The target is a toxin from Burkholderiaceae, possibly a single domain of it.

Target sequence: MAAKGRQLRLTPLAERDLEDIWRFTFEHWSLDQANRYHRDLIATLEALARGDKIGCVCTVRDGYCRYAVGSHVVFYRETDRTLDIIRILHQRMDVDRHL

Starting nanobody (VHH), numbered sequentially along the chain: EVQLVESGGGVVQPGGSLRLSCAASGFTSSNYFEYWYRQAAGIERELIASILSRGSALYVDSVKGRFTISRDNSENTMYLQMNSLRAEDTGLYYCAKFLLIPVRPSPGFSSFLEVWGQGTLVTVSS

Here is the predicted structure of the unmutated complex.
Amino acid sequence: MAAKGRQLRLTPLAERDLEDIWRFTFEHWSLDQANRYHRDLIATLEALARGDKIGCVCTVRDGYCRYAVGSHVVFYRETDRTLDIIRILHQRMDVDRHL
Amino acid sequence: EVQLVESGGGVVQPGGSLRLSCAASGFTSSNYFEYWYRQAAGIERELIASILSRGSALYVDSVKGRFTISRDNSENTMYLQMNSLRAEDTGLYYCAKFLLIPVRPSPGFSSFLEVWGQGTLVTVSS
């Protein structure tokens, strides 16, 4: 697959989601596992930006793509130049209340 | 360009103390996660302590109660106070940060950058 070279960008809520996930993982497992999971999330976001990973389109009305990683779902939008991470939510969260 | 420079390493006897510094220079950004790692000879780097942007300091069990991570935002410097040092604490100590970089011209968006220091050597020997 050809790399797209898009700029990875995060909303303030997505930044907060990543920090919350890291803290939750530490509290329930370990510092090492929190770091590992966080790095896996980051690698996934970068792979989405390169086009090495491709998510499912949620609906036309929502305008979001989603990609599952671990226990979370990455919600993003893309253009030719950017990949915008909107939220990273736990797989059991109510999407309508958090988007 | 963001650079991290560790300092404060040295030789100390068991039971002694050292204070490591991690000074950041260059670009002003929001700290996202800040870390200390250490590496003993022949062993992979281990994460030992971290500070989250909104959270308290977190430690692995082997250093909890002996090491304290802190930051001075006015000098853009992170510290690691190491007390009750043991021979097994010998190693090269690295600081690292994940930073959030505002993306122009799109206010409200950020990108991230991981930056590592070059390390400072701590030797605990009698």

All structures and changes in binding described here are computational predictions, and none has been checked by experiment.

## Mutant 1: Y32V+S50Y+L100K+S106Q

Y32V+S50Y+L100K+S106Q is expected to be a weaker binder than the starting design, which remains the parent, the design on which further substitutions are made. In the parent, Y32 of CDR1 lies against target L18 and E19 and hydrogen bonds to the E19 backbone, while S50 of CDR2 grazes target W22 and L31. In CDR3, L100 rests on target E15 and S106 hydrogen bonds to target R9. The mutant cannot be placed reliably on the target, so lost hydrogen bonds and crowding at position 50 are only possible causes.

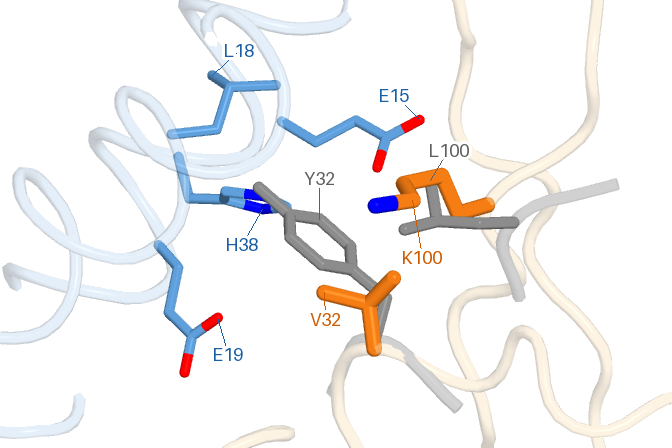
Y32V and L100K overlaid on the parent's pose near target E15, L18, E19 and H38, with old side chains gray, new ones orange and target residues blue. In every panel, a dashed line is a polar contact in that particular model; some don't hold up in repeat predictions, and the text doesn't count them.

## Mutant 2: S111M

S111M, in CDR3, leaves predicted binding about the same, and the parent is kept. The serine hydrogen bonds to the backbone of target L8. Methionine has no hydroxyl and instead lies against target Q7, while binder Y32 loses its packing on target E19. The new contact may roughly offset the losses.

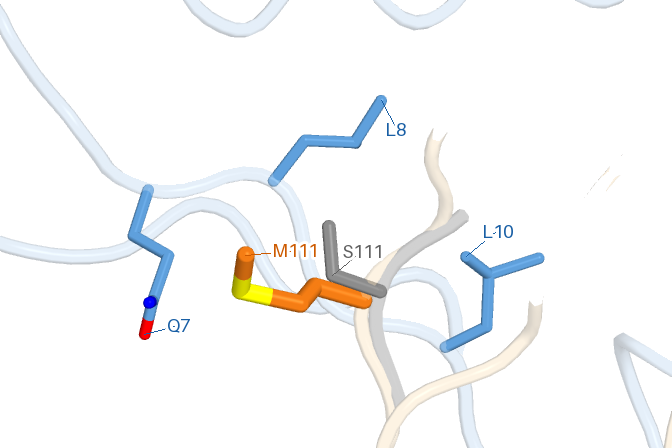
S111M beside target Q7, L8 and L10.

## Mutant 3: S50K+L58W+F109S+S111L

The calculation strongly disfavors S50K+L58W+F109S+S111L, and the parent stands. In its CDR2, L58 covers target W22, F26 and L31, with S50 at the edge of this hydrophobic patch. In CDR3, F109 meets target R9, T11 and D84, and S111 bonds to the backbone of target L8. No dependable complex emerges for the mutant. A charged lysine and a bulky tryptophan may fit the patch poorly, but the CDR3 changes could matter as much.

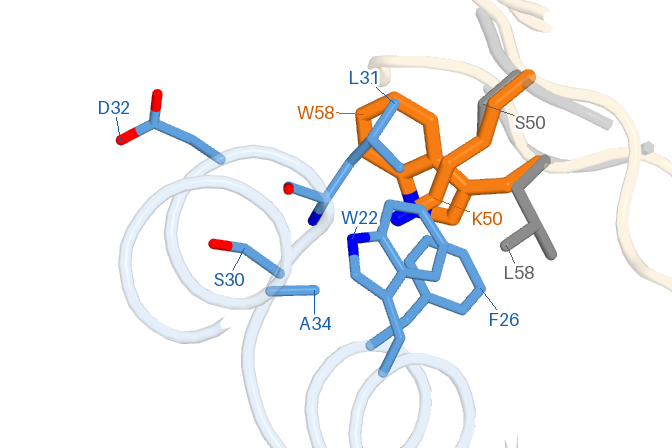
S50K and L58W overlaid on the parent's pose near target W22, F26 and L31.

## Mutant 4: L100I

L100I is neither favored nor disfavored by the calculation and is not carried forward. Both side chains at this CDR3 position rest against target E15. Leucine and isoleucine are equal in size and differ in branching, a distinction this contact appears to tolerate.

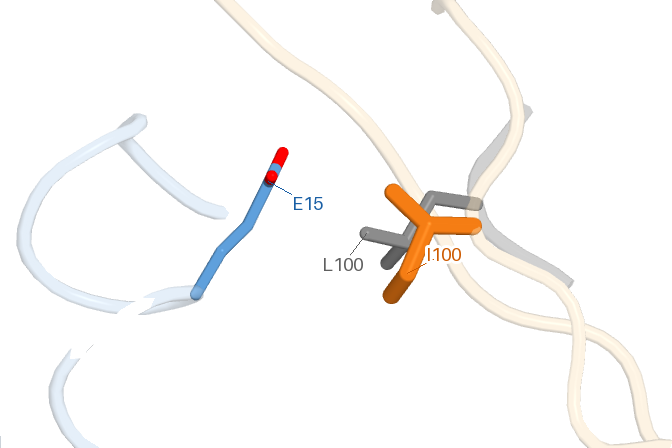
L100I beside target E15.

## Mutant 5: F109W

F109W is expected to bind about as well as the parent, which is retained. The larger CDR3 ring keeps the contacts with target R9, T11 and D84 and also reaches L10. However, binder S110 loses its hydrogen bond to target E15, and binder Y32 and F112 lose packing on target E19 and E46, respectively. A local gain seems to be paid for elsewhere.

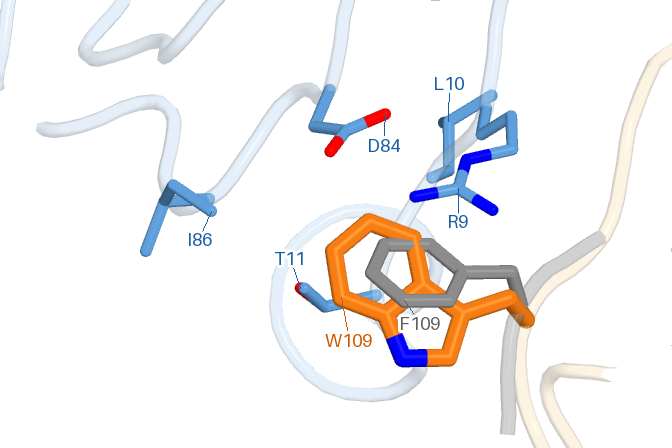
F109W among target R9, L10, T11, D84 and I86.

## Mutant 6: G108H

G108H makes no appreciable difference to predicted binding and is set aside. Like glycine, histidine at this CDR3 position only brushes target L10, T11 and P12, so the added side chain finds little to hold. The hydrogen bond from binder S106 to target R9 disappears without evident cost.

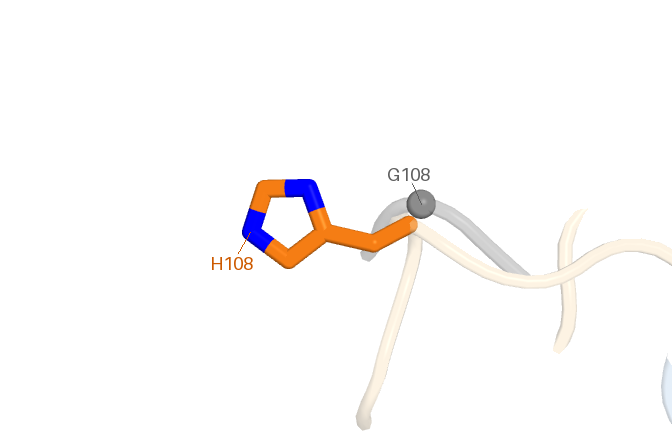
G108H, with no target residue close enough to be drawn.

## Mutant 7: S50Y+L52Q+S110F

S50Y+L52Q+S110F is disfavored by the calculation, leaving the parent unchanged. In the parent's CDR2, S50 lightly touches target W22 and L31, and L52 sits against target E19, W22 and R23. S110 of CDR3 pairs its backbone with that of target L10 and hydrogen bonds to target E15. Glutamine makes a packing residue polar, phenylalanine removes a hydroxyl, and tyrosine adds bulk. Any of these could be responsible, as the mutant's placement is uncertain.

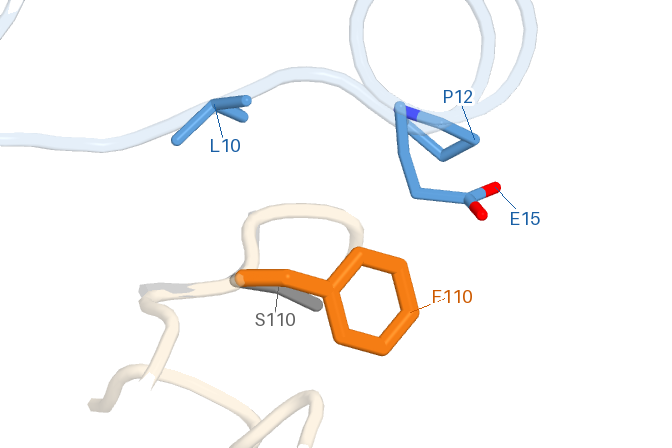
S110F near target L10, P12 and E15.

## Mutant 8: L58Y

L58Y is expected to be a much stronger binder and becomes the parent. Leucine at this CDR2 position contacts target W22, F26 and L31. Tyrosine keeps W22 and F26, gives up L31 and hydrogen bonds to target R23. Elsewhere, binder F109 gains target L10, binder F112 exchanges target E46 for L18, and binder Y32 loses its packing on target L18 and E19.

Because the substitution is made alone, the improvement belongs to it. A reasonable inference is that its ring suits the aromatic patch on the target helix, while its hydroxyl suits the polar border.

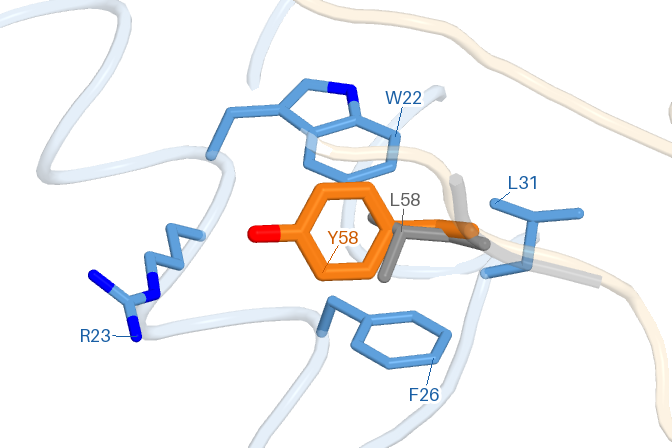
L58Y among target W22, R23, F26 and L31.

## Mutant 9: S53H+Y58N+V103E

S53H+Y58N+V103E is expected to be a far weaker binder, so the L58Y parent stays. The parent's S53, in CDR2, hydrogen bonds to target E19, its Y58 engages target W22, R23 and F26, and its V103, in CDR3, lies against target Q7 and R9. The mutant has no trustworthy bound structure. Losing the ring at 58 is a likely contributor given mutant 8, although the other substitutions cannot be excluded.

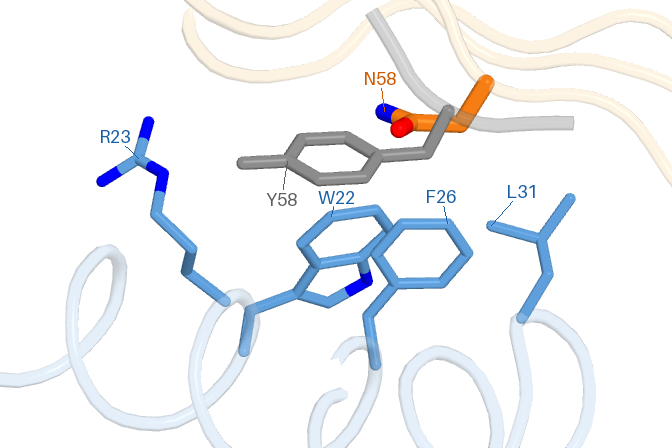
Y58N near target W22, R23, F26 and L31.

## Mutant 10: S106N

With S106N, predicted binding is essentially unchanged, and serine is kept. Its hydrogen bond from CDR3 to target R9 is lost, and asparagine finds no lasting partner. Binder Y58 also loses its hydrogen bond to target R23, which suggests that the benefit of that tyrosine owes more to ring packing than to this bond.

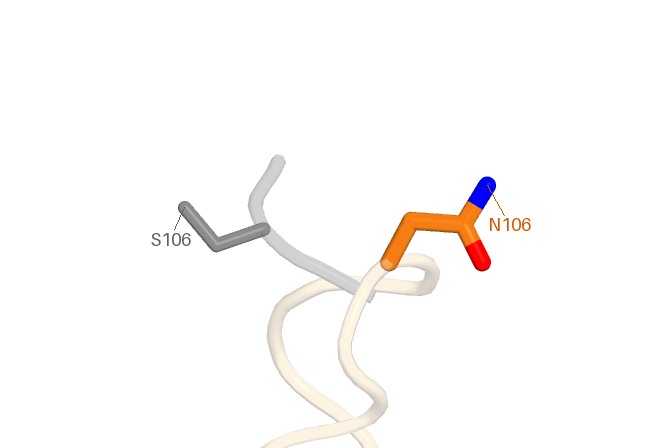
S106N with the parent overlaid on the new pose and no target residue close enough to be drawn.

## Mutant 11: F33Y+F98R+F109G

F33Y+F98R+F109G is favored by the calculation, and all three substitutions join L58Y in the new parent. In CDR1, Y33 keeps the phenylalanine's contacts with target E19, W22 and H38. In CDR3, F98R trades packing on target H38 and I42 for a positive charge near target R39, and F109G gives up target R9, L10, T11 and D84.

These local changes do not explain the gain, but the nanobody also shifts on the target. Binder Y35 now meets target W22, binder R54 meets target R16, and Y58 lies against target R23 instead of hydrogen bonding to it. Binder L100 and V103 leave target E15 and R9, respectively. The new seating may be the advantage, though no single substitution can be credited.

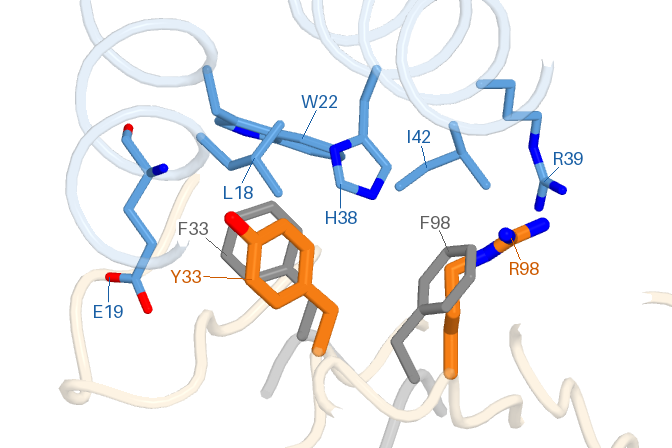
F33Y and F98R near target E19, W22, H38, R39 and I42.

## Mutant 12: A57T+L99P+L100S

A57T+L99P+L100S is expected to be a weaker binder and is not adopted. Positions 57 in CDR2 and 99 in CDR3 make no persistent target contact before or after. Binder L100 grazes target L10, and serine there grazes both L10 and E15. Binder R98 even gains a hydrogen bond to target N35 and packing on R39, while binder I101 reaches target E15. The contacts do not account for the decline.

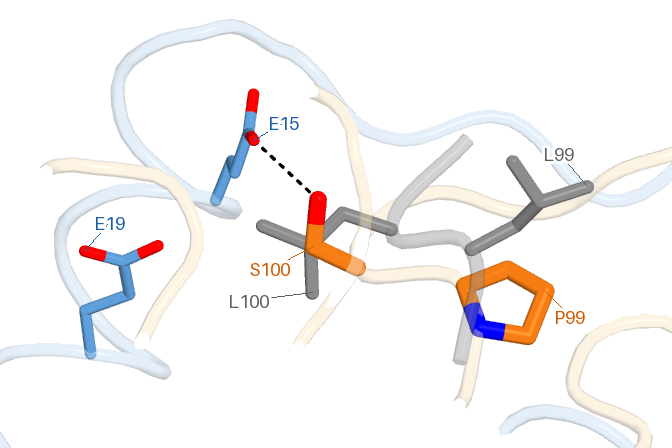
L100S and L99P near target E15 and E19.

## Mutant 13: Y58F+R98F+L100S+L113I

Y58F+R98F+L100S+L113I is strongly disfavored by the calculation, and the parent is kept. There, Y58 lies against target W22, R23 and F26. In CDR3, R98 is near target R39, L100 skims target L10, and L113 has no stable partner. The mutant yields no reliable complex. Keeping an aromatic ring at 58 is evidently insufficient in this combination, but the cost of removing its hydroxyl cannot be separated from the other changes.

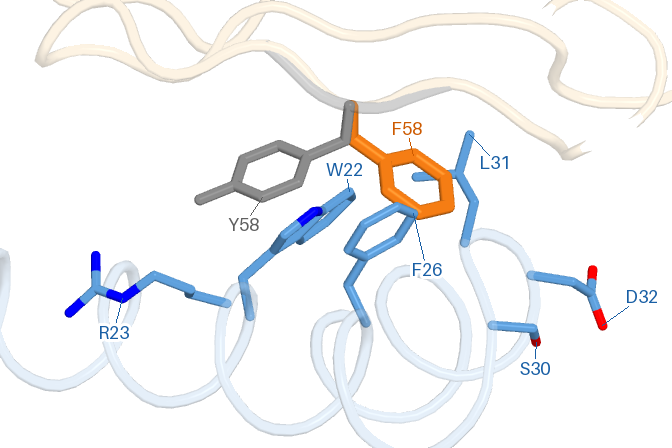
Y58F overlaid on the parent's pose near target W22, R23, F26 and L31.

## Mutant 14: Y35Q+L52K+R54M+Y58F

Y35Q+L52K+R54M+Y58F is expected to be a much weaker binder and is discarded. The parent's Y35 in CDR1 and L52 and Y58 in CDR2 all touch target W22. Binder L52 also meets target E19, and binder R54 forms a salt bridge with that glutamate while lying against target R16. Methionine cannot make this bridge, and glutamine and lysine make the surface facing W22 more polar. Both effects are plausible causes, but the mutant's binding geometry is unresolved.

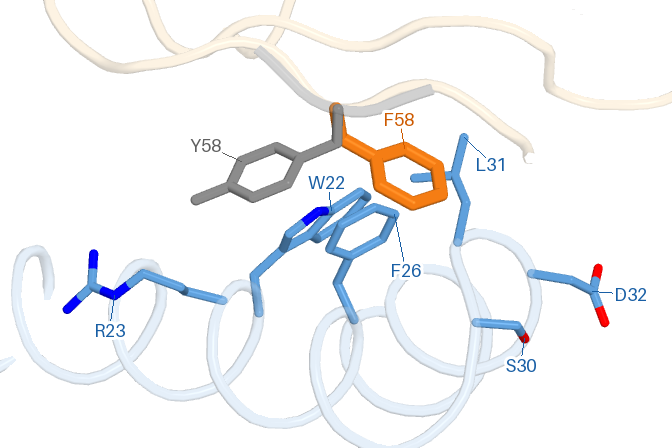
Y58F laid onto the parent's pose beside target W22, R23, F26 and L31.

## Mutant 15: L99P+L100S+S106R+S111Y

The calculation favors L99P+L100S+S106R+S111Y, and all four CDR3 substitutions pass into the parent. Positions 99 and 106 lack lasting target contacts before and after, and position 100 still only brushes target L10. Y111 retains the serine's packing on target L8 and its backbone hydrogen bond to target E46, then adds packing on E46 and a hydrogen bond to the backbone of target R6. Binder I101 gains contact with target E15.

The longer reach of tyrosine is an attractive explanation, since L99P, L100S and the I101 contact also occur in the disfavored mutant 12. The comparison does not isolate S111Y, however, because the two mutants also differ at 57 and 106.

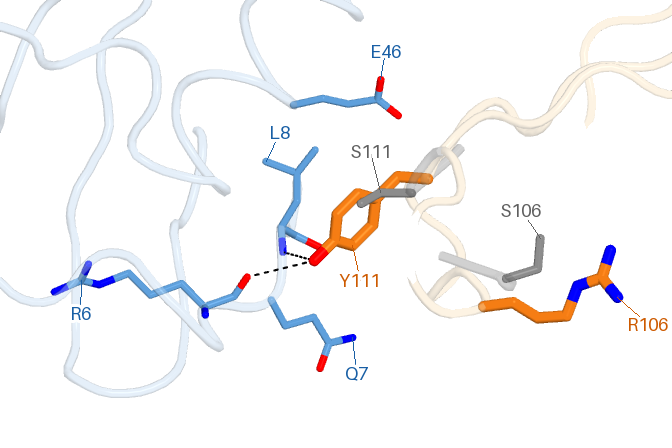
S111Y and S106R with target R6, Q7, L8 and E46.

## Mutant 16: Y58L+R98F+Y111S

Y58L+R98F+Y111S is expected to be a far weaker binder, and the parent stands. It replaces the side chains by which Y58 meets target W22, R23 and F26, R98 meets target R39 and I42, and Y111 meets target R6, L8 and E46. No convincing bound arrangement remains. All three replacements restore residues of the starting design, which does have a modelled interface, so their value appears to depend on the surrounding sequence.

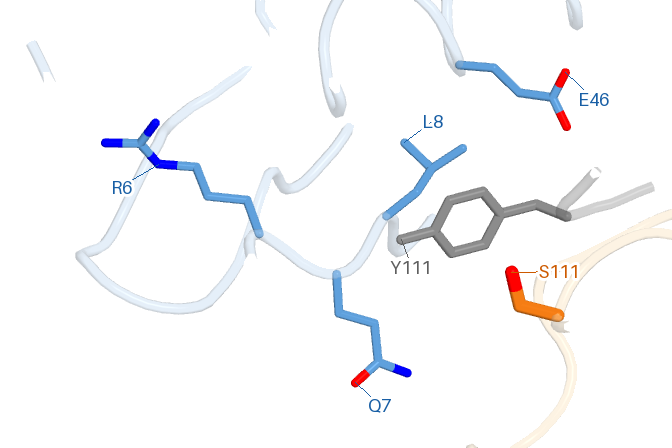
Y111S overlaid on the parent's pose near target R6, Q7, L8 and E46.

## The final design

The best design is mutant 15, which carries F33Y+L58Y+F98R+L99P+L100S+S106R+F109G+S111Y. It is expected to be a much stronger binder than the starting nanobody, and its interface is predicted with confidence.

Final sequence: EVQLVESGGGVVQPGGSLRLSCAASGFTSSNYYEYWYRQAAGIERELIASILSRGSAYYVDSVKGRFTISRDNSENTMYLQMNSLRAEDTGLYYCAKRPSIPVRPRPGGSYFLEVWGQGTLVTVSS

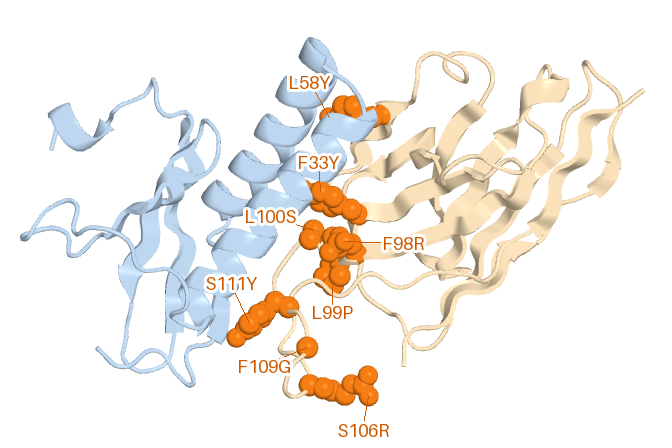
The final complex, with the target pale blue, the binder pale orange and side chains that differ from the start as orange spheres.

The predictions favor a binder that covers target W22 and F26 with aromatic and hydrophobic side chains. Tyrosine at binder position 58 has the clearest support, with Y33, Y35 and L52 completing the cluster around W22 and framework L47 and V60 covering target L31. Nearby charges have complementary partners: binder S53 and R54 engage target E19, R54 also pairs with target D20, and binder Y37 and E114 engage target R39.

In CDR3, the favored arrangement places aromatic Y111 and F112 against target L8 and E46, with their backbones and binder S110 hydrogen bonding to E46, and lays binder P102 along the target strand from L8 to L10. Binder R98, G109 and Y111 are supported only as parts of combinations. The single substitutions tried at 100, 106, 108 and 109 change little. The predictions argue against combinations that put bulky residues at 50, make 52 polar, remove the partners of target E19 or replace the tyrosine at 58.